Editing a nanobody against a thioredoxin fold protein

The target is a thioredoxin fold domain-containing protein from Chitinophagaceae, possibly just one domain of it.

Target sequence: MAAAKILKKPLMLDFTGINCVNCREFESKIWVNGEVMKRMKNDFVVASLFCDYDDEELPDTEKFYSDLLGAKVETVGDKNEHFQQKLIRASGQPNYVFINTDEKLLAPQGYGYDATKGPQDFIDNLEKVKAAFLK

Starting nanobody, numbered sequentially along its chain: DVQLVESGGGLVQPGGSLRLSCAASGDILDFILMGWYRQAPGKQRELVATILLVGLTLYADSVKGRFTISRDNAKNTVYLQMNSLRPEDTAVYYCNAIESLTPDGGNPYWGQGTLVTVSS

Predicted complex (target, then binder):
């Protein structure tokens, strides 16, 4: 692809949930770290996608059976979950997926919850993504 | 195979508006993203706007606030509404679609393009 990049920052897709305990734990343990928050605010465009948001049904023309989910996609939450599976073939939240508008993944897999890892592990991942974005 | 057909290009005065359409032969819900690129004579093709499957939209700085990408799933069509057009927007506009992403990039489908000329 010979397109010029239009984003000055990589896109961080935050696959999360309204009632997601591990998501809140990740945020309270990792995001509150000043060096993490500084990077997220300055170096990324962050978009949160709630995979359990079932209050809004999709229009009938957008409902379909998802082989990836093994279930029908009927709500905004279902659509976000389907999108996560289509991008990285992984279920469960939180999961952070990094892309650019040059139409590539900036990391081969999403960054998920791992209770044995801390803020520095996430910082290291963010720095790798930033390096991939500049290539 | 997926085919993308652009339409709506033409000649317009500065400050005018045009709406480009991209009709897909495949279900647009199968694509992780669709977008618009443009290429002016002697320049590289550049991304103008992208719409992700989930509805998130992204724009080049040069068109932000003037152009809007949208999707009509019932018509299987993606649109680019171009307002406040300037001479520097003159280019061939291409629609693309990608089914999946990898670290090496996706395999985009491309339309043949539609010409937009902005001149006084």
């Amino acid at each position: 692809m010979a397109a010029a990049k239009i984003l000055k920052k990589p896109l961080m897709l935050d696959f999360t949930g309204i009632n997601c305990v591990n998501c809140r734990e990740f945020e309270s343990k990792i995001w509150v770290n000043g060096e993490v928050m500084k990077r997220m605010k300055n170096d990324f465009v962050v978009a949160s996608l709630f995979c359990d948001y079932d209050d809004e049904e999709l229009p009938d023309t957008e409902k379909f059976y998802s082989d990836l989910l093994g279930a029908k996609v009927e709500t905004v939450g279902d659509k976000n979950e389907h999108f996560q599976q289509k991008l990285i073939r992984a279920s469960g939240q939180p999961n952070y997926v990094f892309i650019n508008t040059d139409e590539k993944l900036l990391a081969p897999q999403g960054y998920g919850y791992d209770a044995t890892k801390g803020p520095q592990d996430f910082i290291d991942n963010l720095e790798k993504v930033k390096a991939a974005f500049l290539k | 195979d997926v085919q993308l057909v652009e339409s709506g290009g033409g000649l317009v005065q500065p400050g005018g508006s045009l709406r480009l359409s991209c009709a897909a032969s495949g279900d647009i819900l199968d694509f992780i993203l669709m977008g618009w690129y443009r290429q002016a004579p002697g320049k590289q093709r550049e991304l103008v706007a992208t719409i992700l499957l989930v509805g998130l939209t992204l724009y080049a700085d040069s068109v932000k606030g003037r152009f809007t990408i949208s999707r009509d799933n019932a018509k299987n069509t993606v649109y680019l509404q171009m307002n406040s057009l300037r001479p520097e927007d003159t280019a061939v506009y291409y629609c693309n679609a990608i089914e999946s992403l990898t670290p090496d990039g996706g395999n985009p489908y491309w339309g043949q393009g539609t010409l937009v000329t902005v001149s006084s």

Nothing here is measured: every structure and outcome is a computed prediction.

Mutant 1. Problem: Do the binder edits Leu53 to Met, Leu101 to Val and Pro103 to Val strengthen, weaken or preserve binding? Solution: They weaken it greatly, by this estimate. In the starting design, Leu53 in CDR2 rests on target Phe83. In CDR3, Leu101 nestles among target Ile99, Glu103, Lys104 and Leu105, while Pro103 meets target Leu105 and Pro108. The mutant cannot be placed reliably, leaving the culprit unclear.

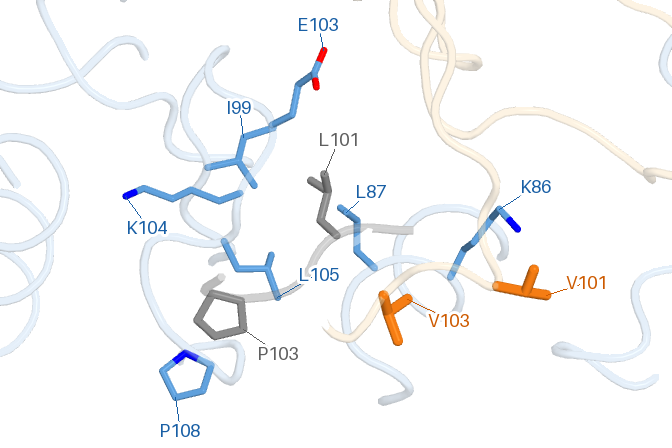
Leu101 to Val and Pro103 to Val, overlaid on the earlier pose near target Ile99, Leu105 and Pro108, with old side chains gray, new ones orange and target residues blue. Only one of the repeated predictions is pictured each time, with dashes for its possible hydrogen bonds; the text goes by what most predictions agree on, which may be fewer bonds.

Mutant 2. Problem: What is the net effect of just Leu101 to Val and Pro103 to Val? Solution: A large predicted loss in binding. Again no dependable pose emerges, so the CDR3 pair does harm without Met53. Valine is shorter than leucine and may fail to fill the space beside target Ile99 and Leu105.

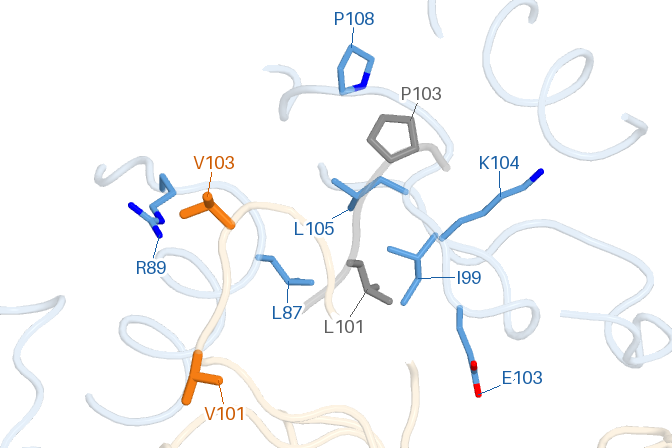
Leu101 to Val and Pro103 to Val on the earlier pose, near target Lys104, Leu105 and Pro108.

Mutant 3. Problem: Would Leu53 to Met with Gly106 to Pro outcompete the running best? Solution: No, it is predicted to lose badly. The backbone of binder Gly106, in CDR3, hydrogen-bonds to that of target Glu103. Proline lacks an amide hydrogen and restricts the loop, which could spoil this pairing, though the mutant's placement is uncertain.

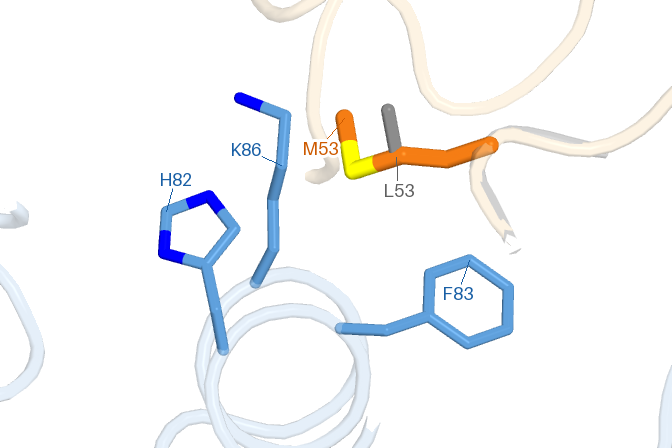
Leu53 to Met on the earlier pose, near target His82, Phe83 and Lys86.

Mutant 4. Problem: Is the version with Glu99 to Trp and Gly106 to Tyr a better binder? Solution: No, it is modelled as far poorer, with no clear docking position. Binder Glu99 only grazes target Lys86, while Gly106 pairs with the target backbone. Two aromatic rings may crowd CDR3, or the loop may need glycine's flexibility.

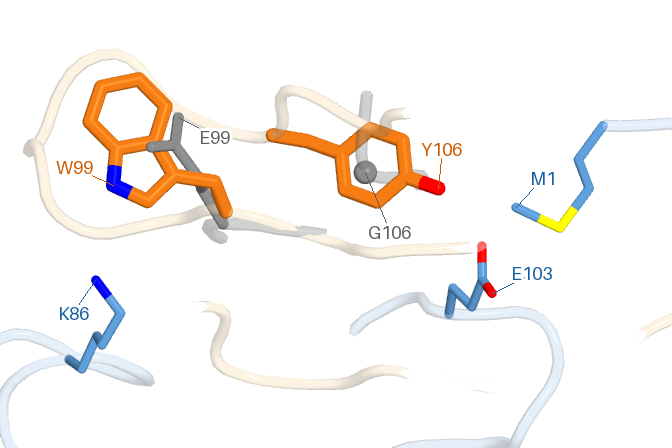
Gly106 to Tyr and Glu99 to Trp on the earlier pose, near target Lys86 and Glu103.

Mutant 5. Problem: Do Leu53 to Ser and Gly105 to Asp strengthen, weaken or preserve binding? Solution: They weaken it sharply, by this estimate. Serine offers little to cover target Phe83. Binder Gly105 brushes target Glu103 and Lys104, so aspartate might meet a like charge. Without a trustworthy pose, both explanations remain guesses.

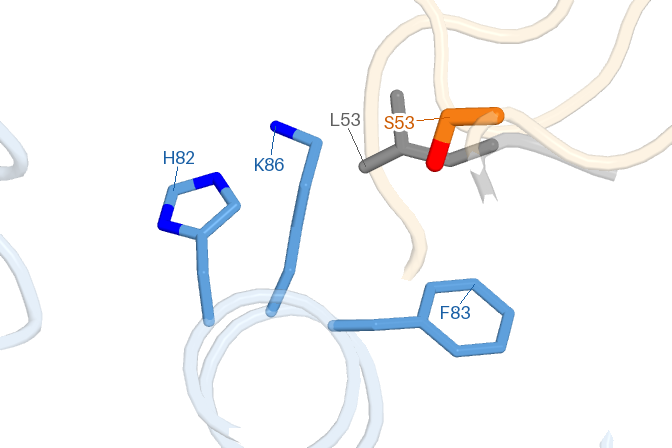
Leu53 to Ser on the earlier pose, near target His82, Phe83 and Lys86.

Mutant 6. Problem: What is the net effect of Leu29 to Phe and Pro108 to Leu? Solution: A large computed loss, and no settled complex. Binder Leu29, in CDR1, lies against target Glu62, where a ring may fit poorly. Binder Pro108 hardly reaches target Glu103, but could help shape CDR3.

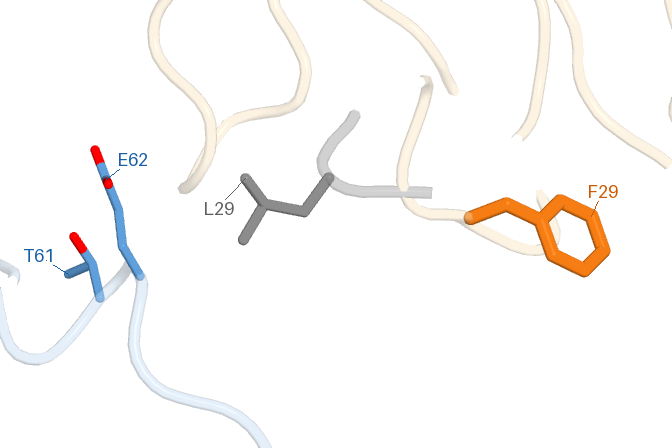
Leu29 to Phe on the earlier pose, near target Thr61 and Glu62.

Mutant 7. Problem: Would Leu58 to Ile with Pro103 to Val outcompete the running best? Solution: Yes, it is predicted to, and it replaces the starting design as the running best. Ile58 in CDR2 keeps target Thr101 and adds Leu7, while Val103 keeps target Leu105 and Pro108 and adds Ala107. Both branched side chains appear to extend nonpolar packing. Binder Leu33 and Tyr37 also gain target Asp102, although Leu101 loses target Glu103. Since Val103 is tolerated here, Leu101 to Val becomes the likelier problem in mutants 1 and 2.

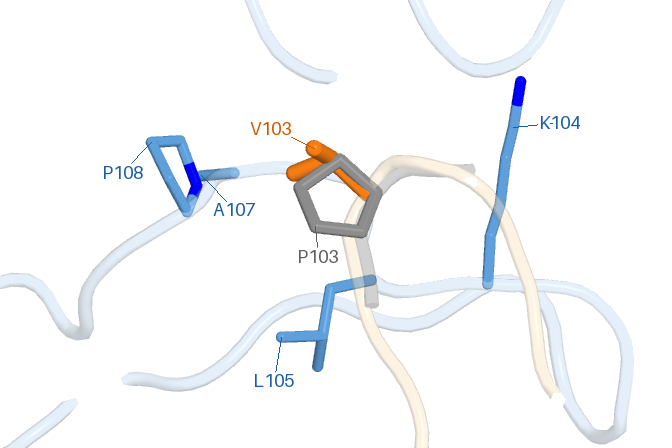
Pro103 to Val near target Leu105, Ala107 and Pro108.

Mutant 8. Problem: Do Val54 to Tyr, Ile98 to Lys and Val103 to Trp make a better binder? Solution: No, a much poorer one in the prediction. Binder Val54 sits among target Leu49, Lys79, Asn80 and Phe83, Ile98 touches target Asp102, and Val103 lies on the Leu105 patch. The new rings may be too bulky. Lysine could complement Asp102, but no convincing pose forms to show that.

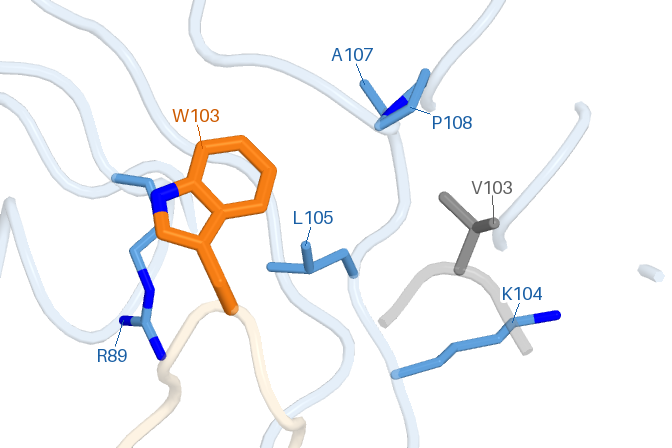
Val103 to Trp on the earlier pose, near target Leu105, Ala107 and Pro108.

Mutant 9. Problem: Do Leu29 to Ile and Leu53 to Met strengthen, weaken or preserve binding? Solution: They strengthen it, by this estimate, and both carry forward. Ile29 touches target Glu62 and Phe64, as leucine did. Flexible Met53 keeps target Phe83, reaches His82 and makes a backbone hydrogen bond to Lys79. Binder Asp30 gains a hydrogen bond to target His82 and a salt bridge to Lys86. Binder Arg71 is no longer near the like-charged target Lys79, though Asn73 loses its hydrogen bond to target Glu62. Neither edit earns sole credit, but Pro106 now looks the likelier problem in mutant 3.

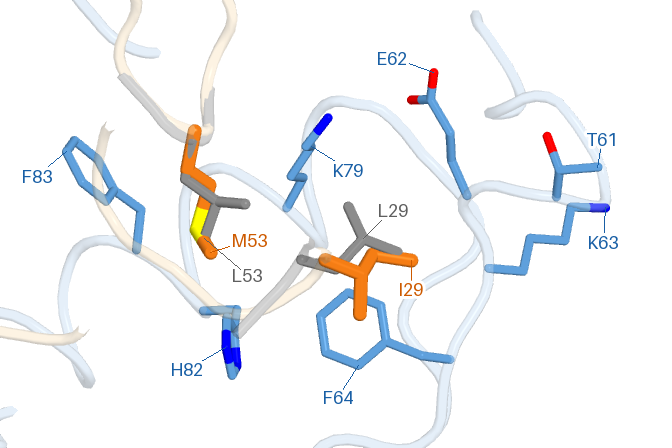
Leu53 to Met and Leu29 to Ile near target Glu62, Phe64, His82 and Phe83.

Mutant 10. Problem: What is the net effect of Leu33 to Phe and Leu52 to Ile? Solution: A predicted loss in binding. Ile52 in CDR2 retains leucine's contact with target Phe83. In CDR1, Phe33 gives up target Asp102 and only skims Ile99, Asn100 and Glu103. Framework residues Tyr37 and Leu47 also stop packing against Asp102, suggesting that the ring displaces this target loop.

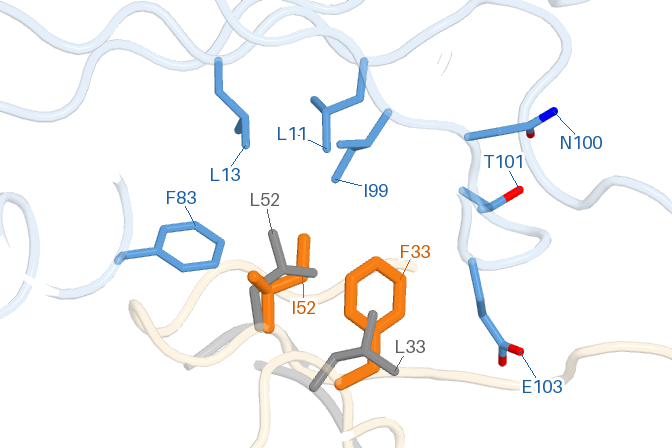
Leu52 to Ile and Leu33 to Phe near target Phe83, Ile99, Asn100 and Glu103.

Mutant 11. Problem: Would Met53 to Ile with Thr102 to Gly outcompete the running best? Solution: No, it is expected to fall far behind, and its position is unresolved. Isoleucine branches close to the backbone and may not reach across target His82 and Phe83 as methionine does. Binder Thr102 pairs backbone to backbone with target Leu105, and glycine could loosen that stretch.

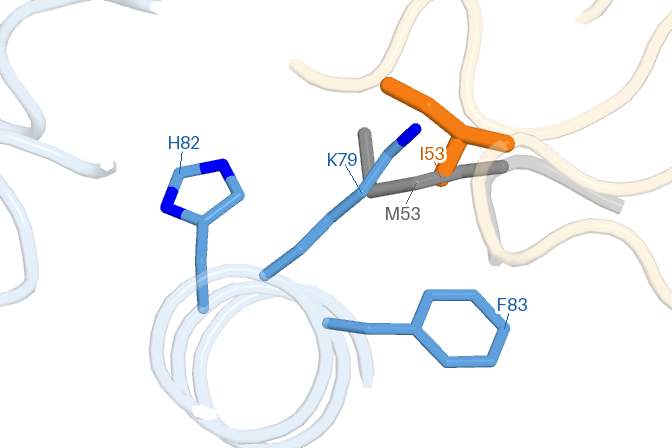
Met53 to Ile on the earlier pose, near target Lys79, His82 and Phe83.

Mutant 12. Problem: Is the version with Ile32 to Arg and Asn96 to Asp a better binder? Solution: No, it is predicted to be far poorer. Binder Ile32 lies against target Phe83 and Lys86, and Asn96 just brushes target Asp102. Each edit could bring like charges together, arginine by Lys86 and aspartate by Asp102, though there is no reliable pose to check.

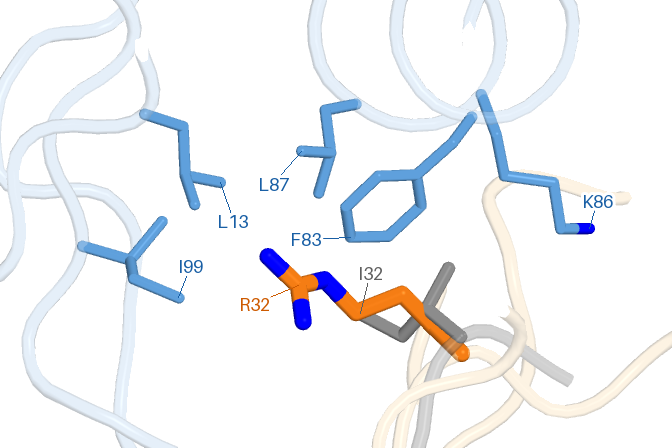
Ile32 to Arg on the earlier pose, near target Phe83, Lys86 and Leu87.

Mutant 13. Problem: Do Leu33 to Ile, Leu52 to Phe and Ser100 to Asp strengthen, weaken or preserve binding? Solution: They strengthen it, by this estimate, and all join the running best. Ile33 keeps target Asp102. Phe52 reaches beyond target Phe83 to Leu11 and Ile99, apparently filling a hydrophobic hollow. Where Ser100 in CDR3 had no lasting contact, Asp100 forms salt bridges with target Lys86 and Arg89. Binder Leu101 also gains packing against target Ile99. The edits' separate shares are unknown.

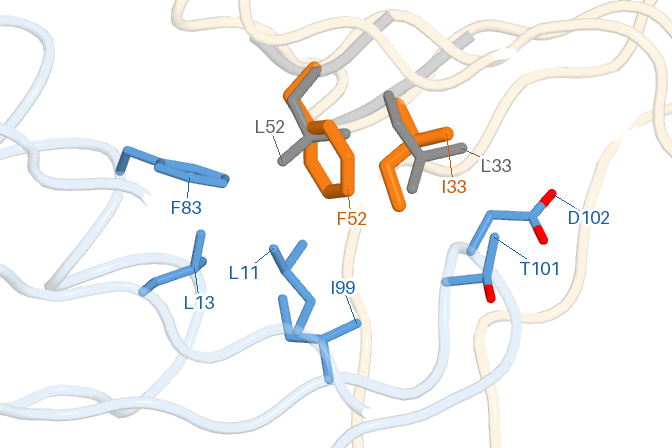
Leu52 to Phe and Leu33 to Ile near target Leu11, Phe83, Ile99 and Asp102.

Mutant 14. Problem: What is the net effect of Ile29 to Lys and Phe52 to Ser? Solution: A large modelled loss, with no credible placement. Small, polar serine would probably leave target Leu11, Phe83 and Ile99 uncovered. Lysine might pair with target Glu62, but may replace isoleucine poorly against Phe64.

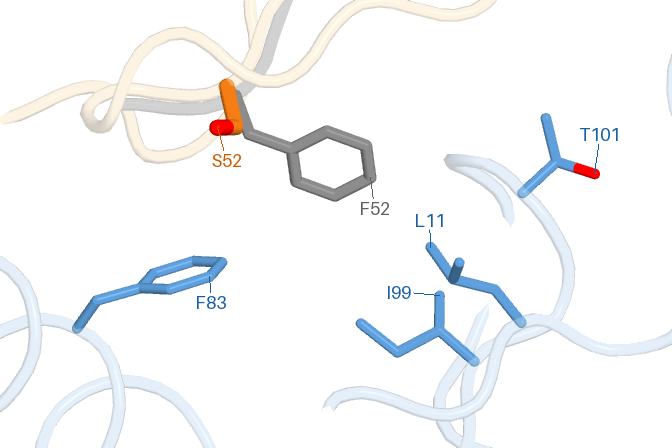
Phe52 to Ser on the earlier pose, near target Leu11, Phe83 and Ile99.

Mutant 15. Problem: Would Asp100 to Val with Thr102 to Ser outcompete the running best? Solution: No, it is predicted to lose heavily and does not dock convincingly. Valine cannot form salt bridges with target Lys86 and Arg89. Serine could keep the backbone pairing with target Leu105, but threonine's branching may better hold the extended shape it needs.

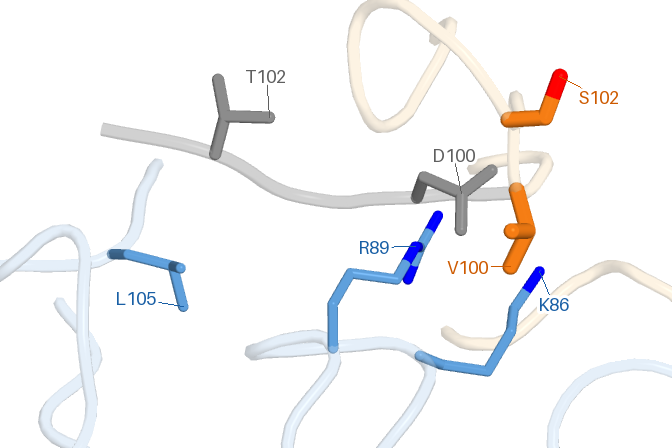
Asp100 to Val and Thr102 to Ser on the earlier pose, near target Lys86, Arg89 and Leu105.

Mutant 16. Problem: Do Ile29 to Leu and Leu56 to Thr make a better binder? Solution: No, a far poorer one by this prediction. Leu29 makes no steady contact where isoleucine met target Glu62 and Phe64. In CDR2, Thr56 abandons target Leu11 and Ala47 and only grazes Leu49, while binder Asp30 loses its backbone hydrogen bond to target Lys86. Leu29 did touch the target in earlier designs, so the shorter, more polar Thr56 may be unseating the binder.

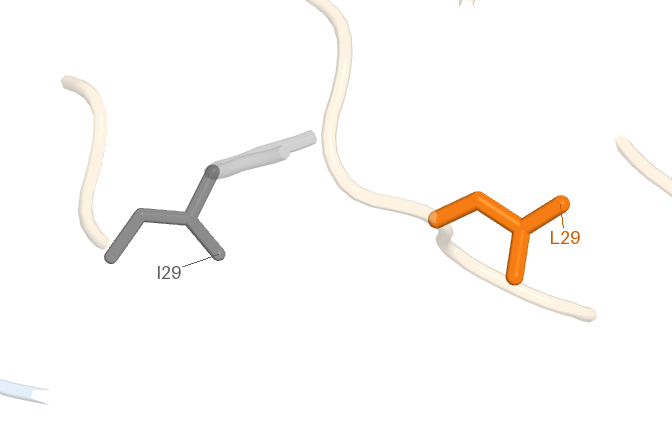
Ile29 to Leu, with the old binder overlaid on the new pose and no target residue near enough to draw.

Mutant 17. Problem: Do Ile29 to Leu and Asp100 to Trp strengthen, weaken or preserve binding? Solution: They weaken it greatly, by this estimate, leaving the pose in doubt. Tryptophan puts a bulky, uncharged ring where aspartate paired with target Lys86 and Arg89. Leu29 is shared with mutant 16, so it may contribute too.

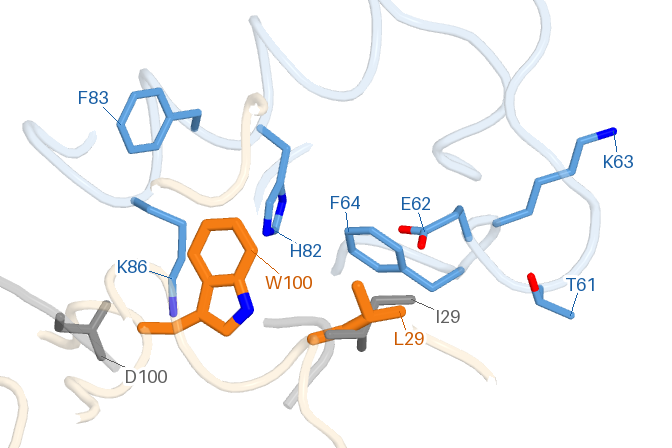
Asp100 to Trp and Ile29 to Leu on the earlier pose, near target Glu62, Phe64 and Lys86.

The overall best is mutant 13, predicted to bind far better than the start, with a confidently modelled interface. It carries Leu29 to Ile, Leu33 to Ile, Leu52 to Phe, Leu53 to Met, Leu58 to Ile, Ser100 to Asp and Pro103 to Val.

Final sequence: DVQLVESGGGLVQPGGSLRLSCAASGDIIDFIIMGWYRQAPGKQRELVATIFMVGLTIYADSVKGRFTISRDNAKNTVYLQMNSLRPEDTAVYYCNAIEDLTVDGGNPYWGQGTLVTVSS

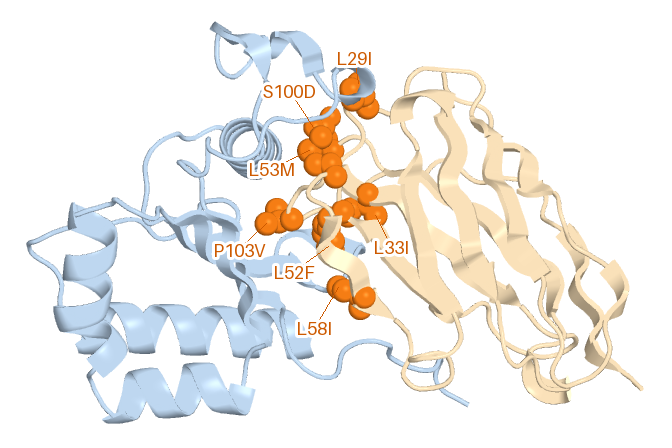
The whole final complex, with the target pale blue, the binder pale orange and side chains that differ from the start as orange spheres.

What does this target want? The predictions favor hydrophobic cover around its Phe83 and Leu11, supplied by binder Ile32, Phe52, Met53, Val54 and Leu56. They favor acidic binder residues at 30 and 100, facing target Lys86 and, for Asp100, Arg89. Along target Leu105, they favor full-length Leu101, backbone pairing through Thr102 and compact Val103. Isoleucines at binder 29, 33 and 58 suit the patches at target Phe64, Asp102 and Leu7, respectively.

Because the edits come in groups, the cautions are inferences. The predictions favor avoiding shorter or polar side chains at binder 52, 53, 56 and 101, aromatic rings at 29, 33, 54 and 103, replacements for the CDR3 glycines or Thr102, and positive charge facing target Lys86.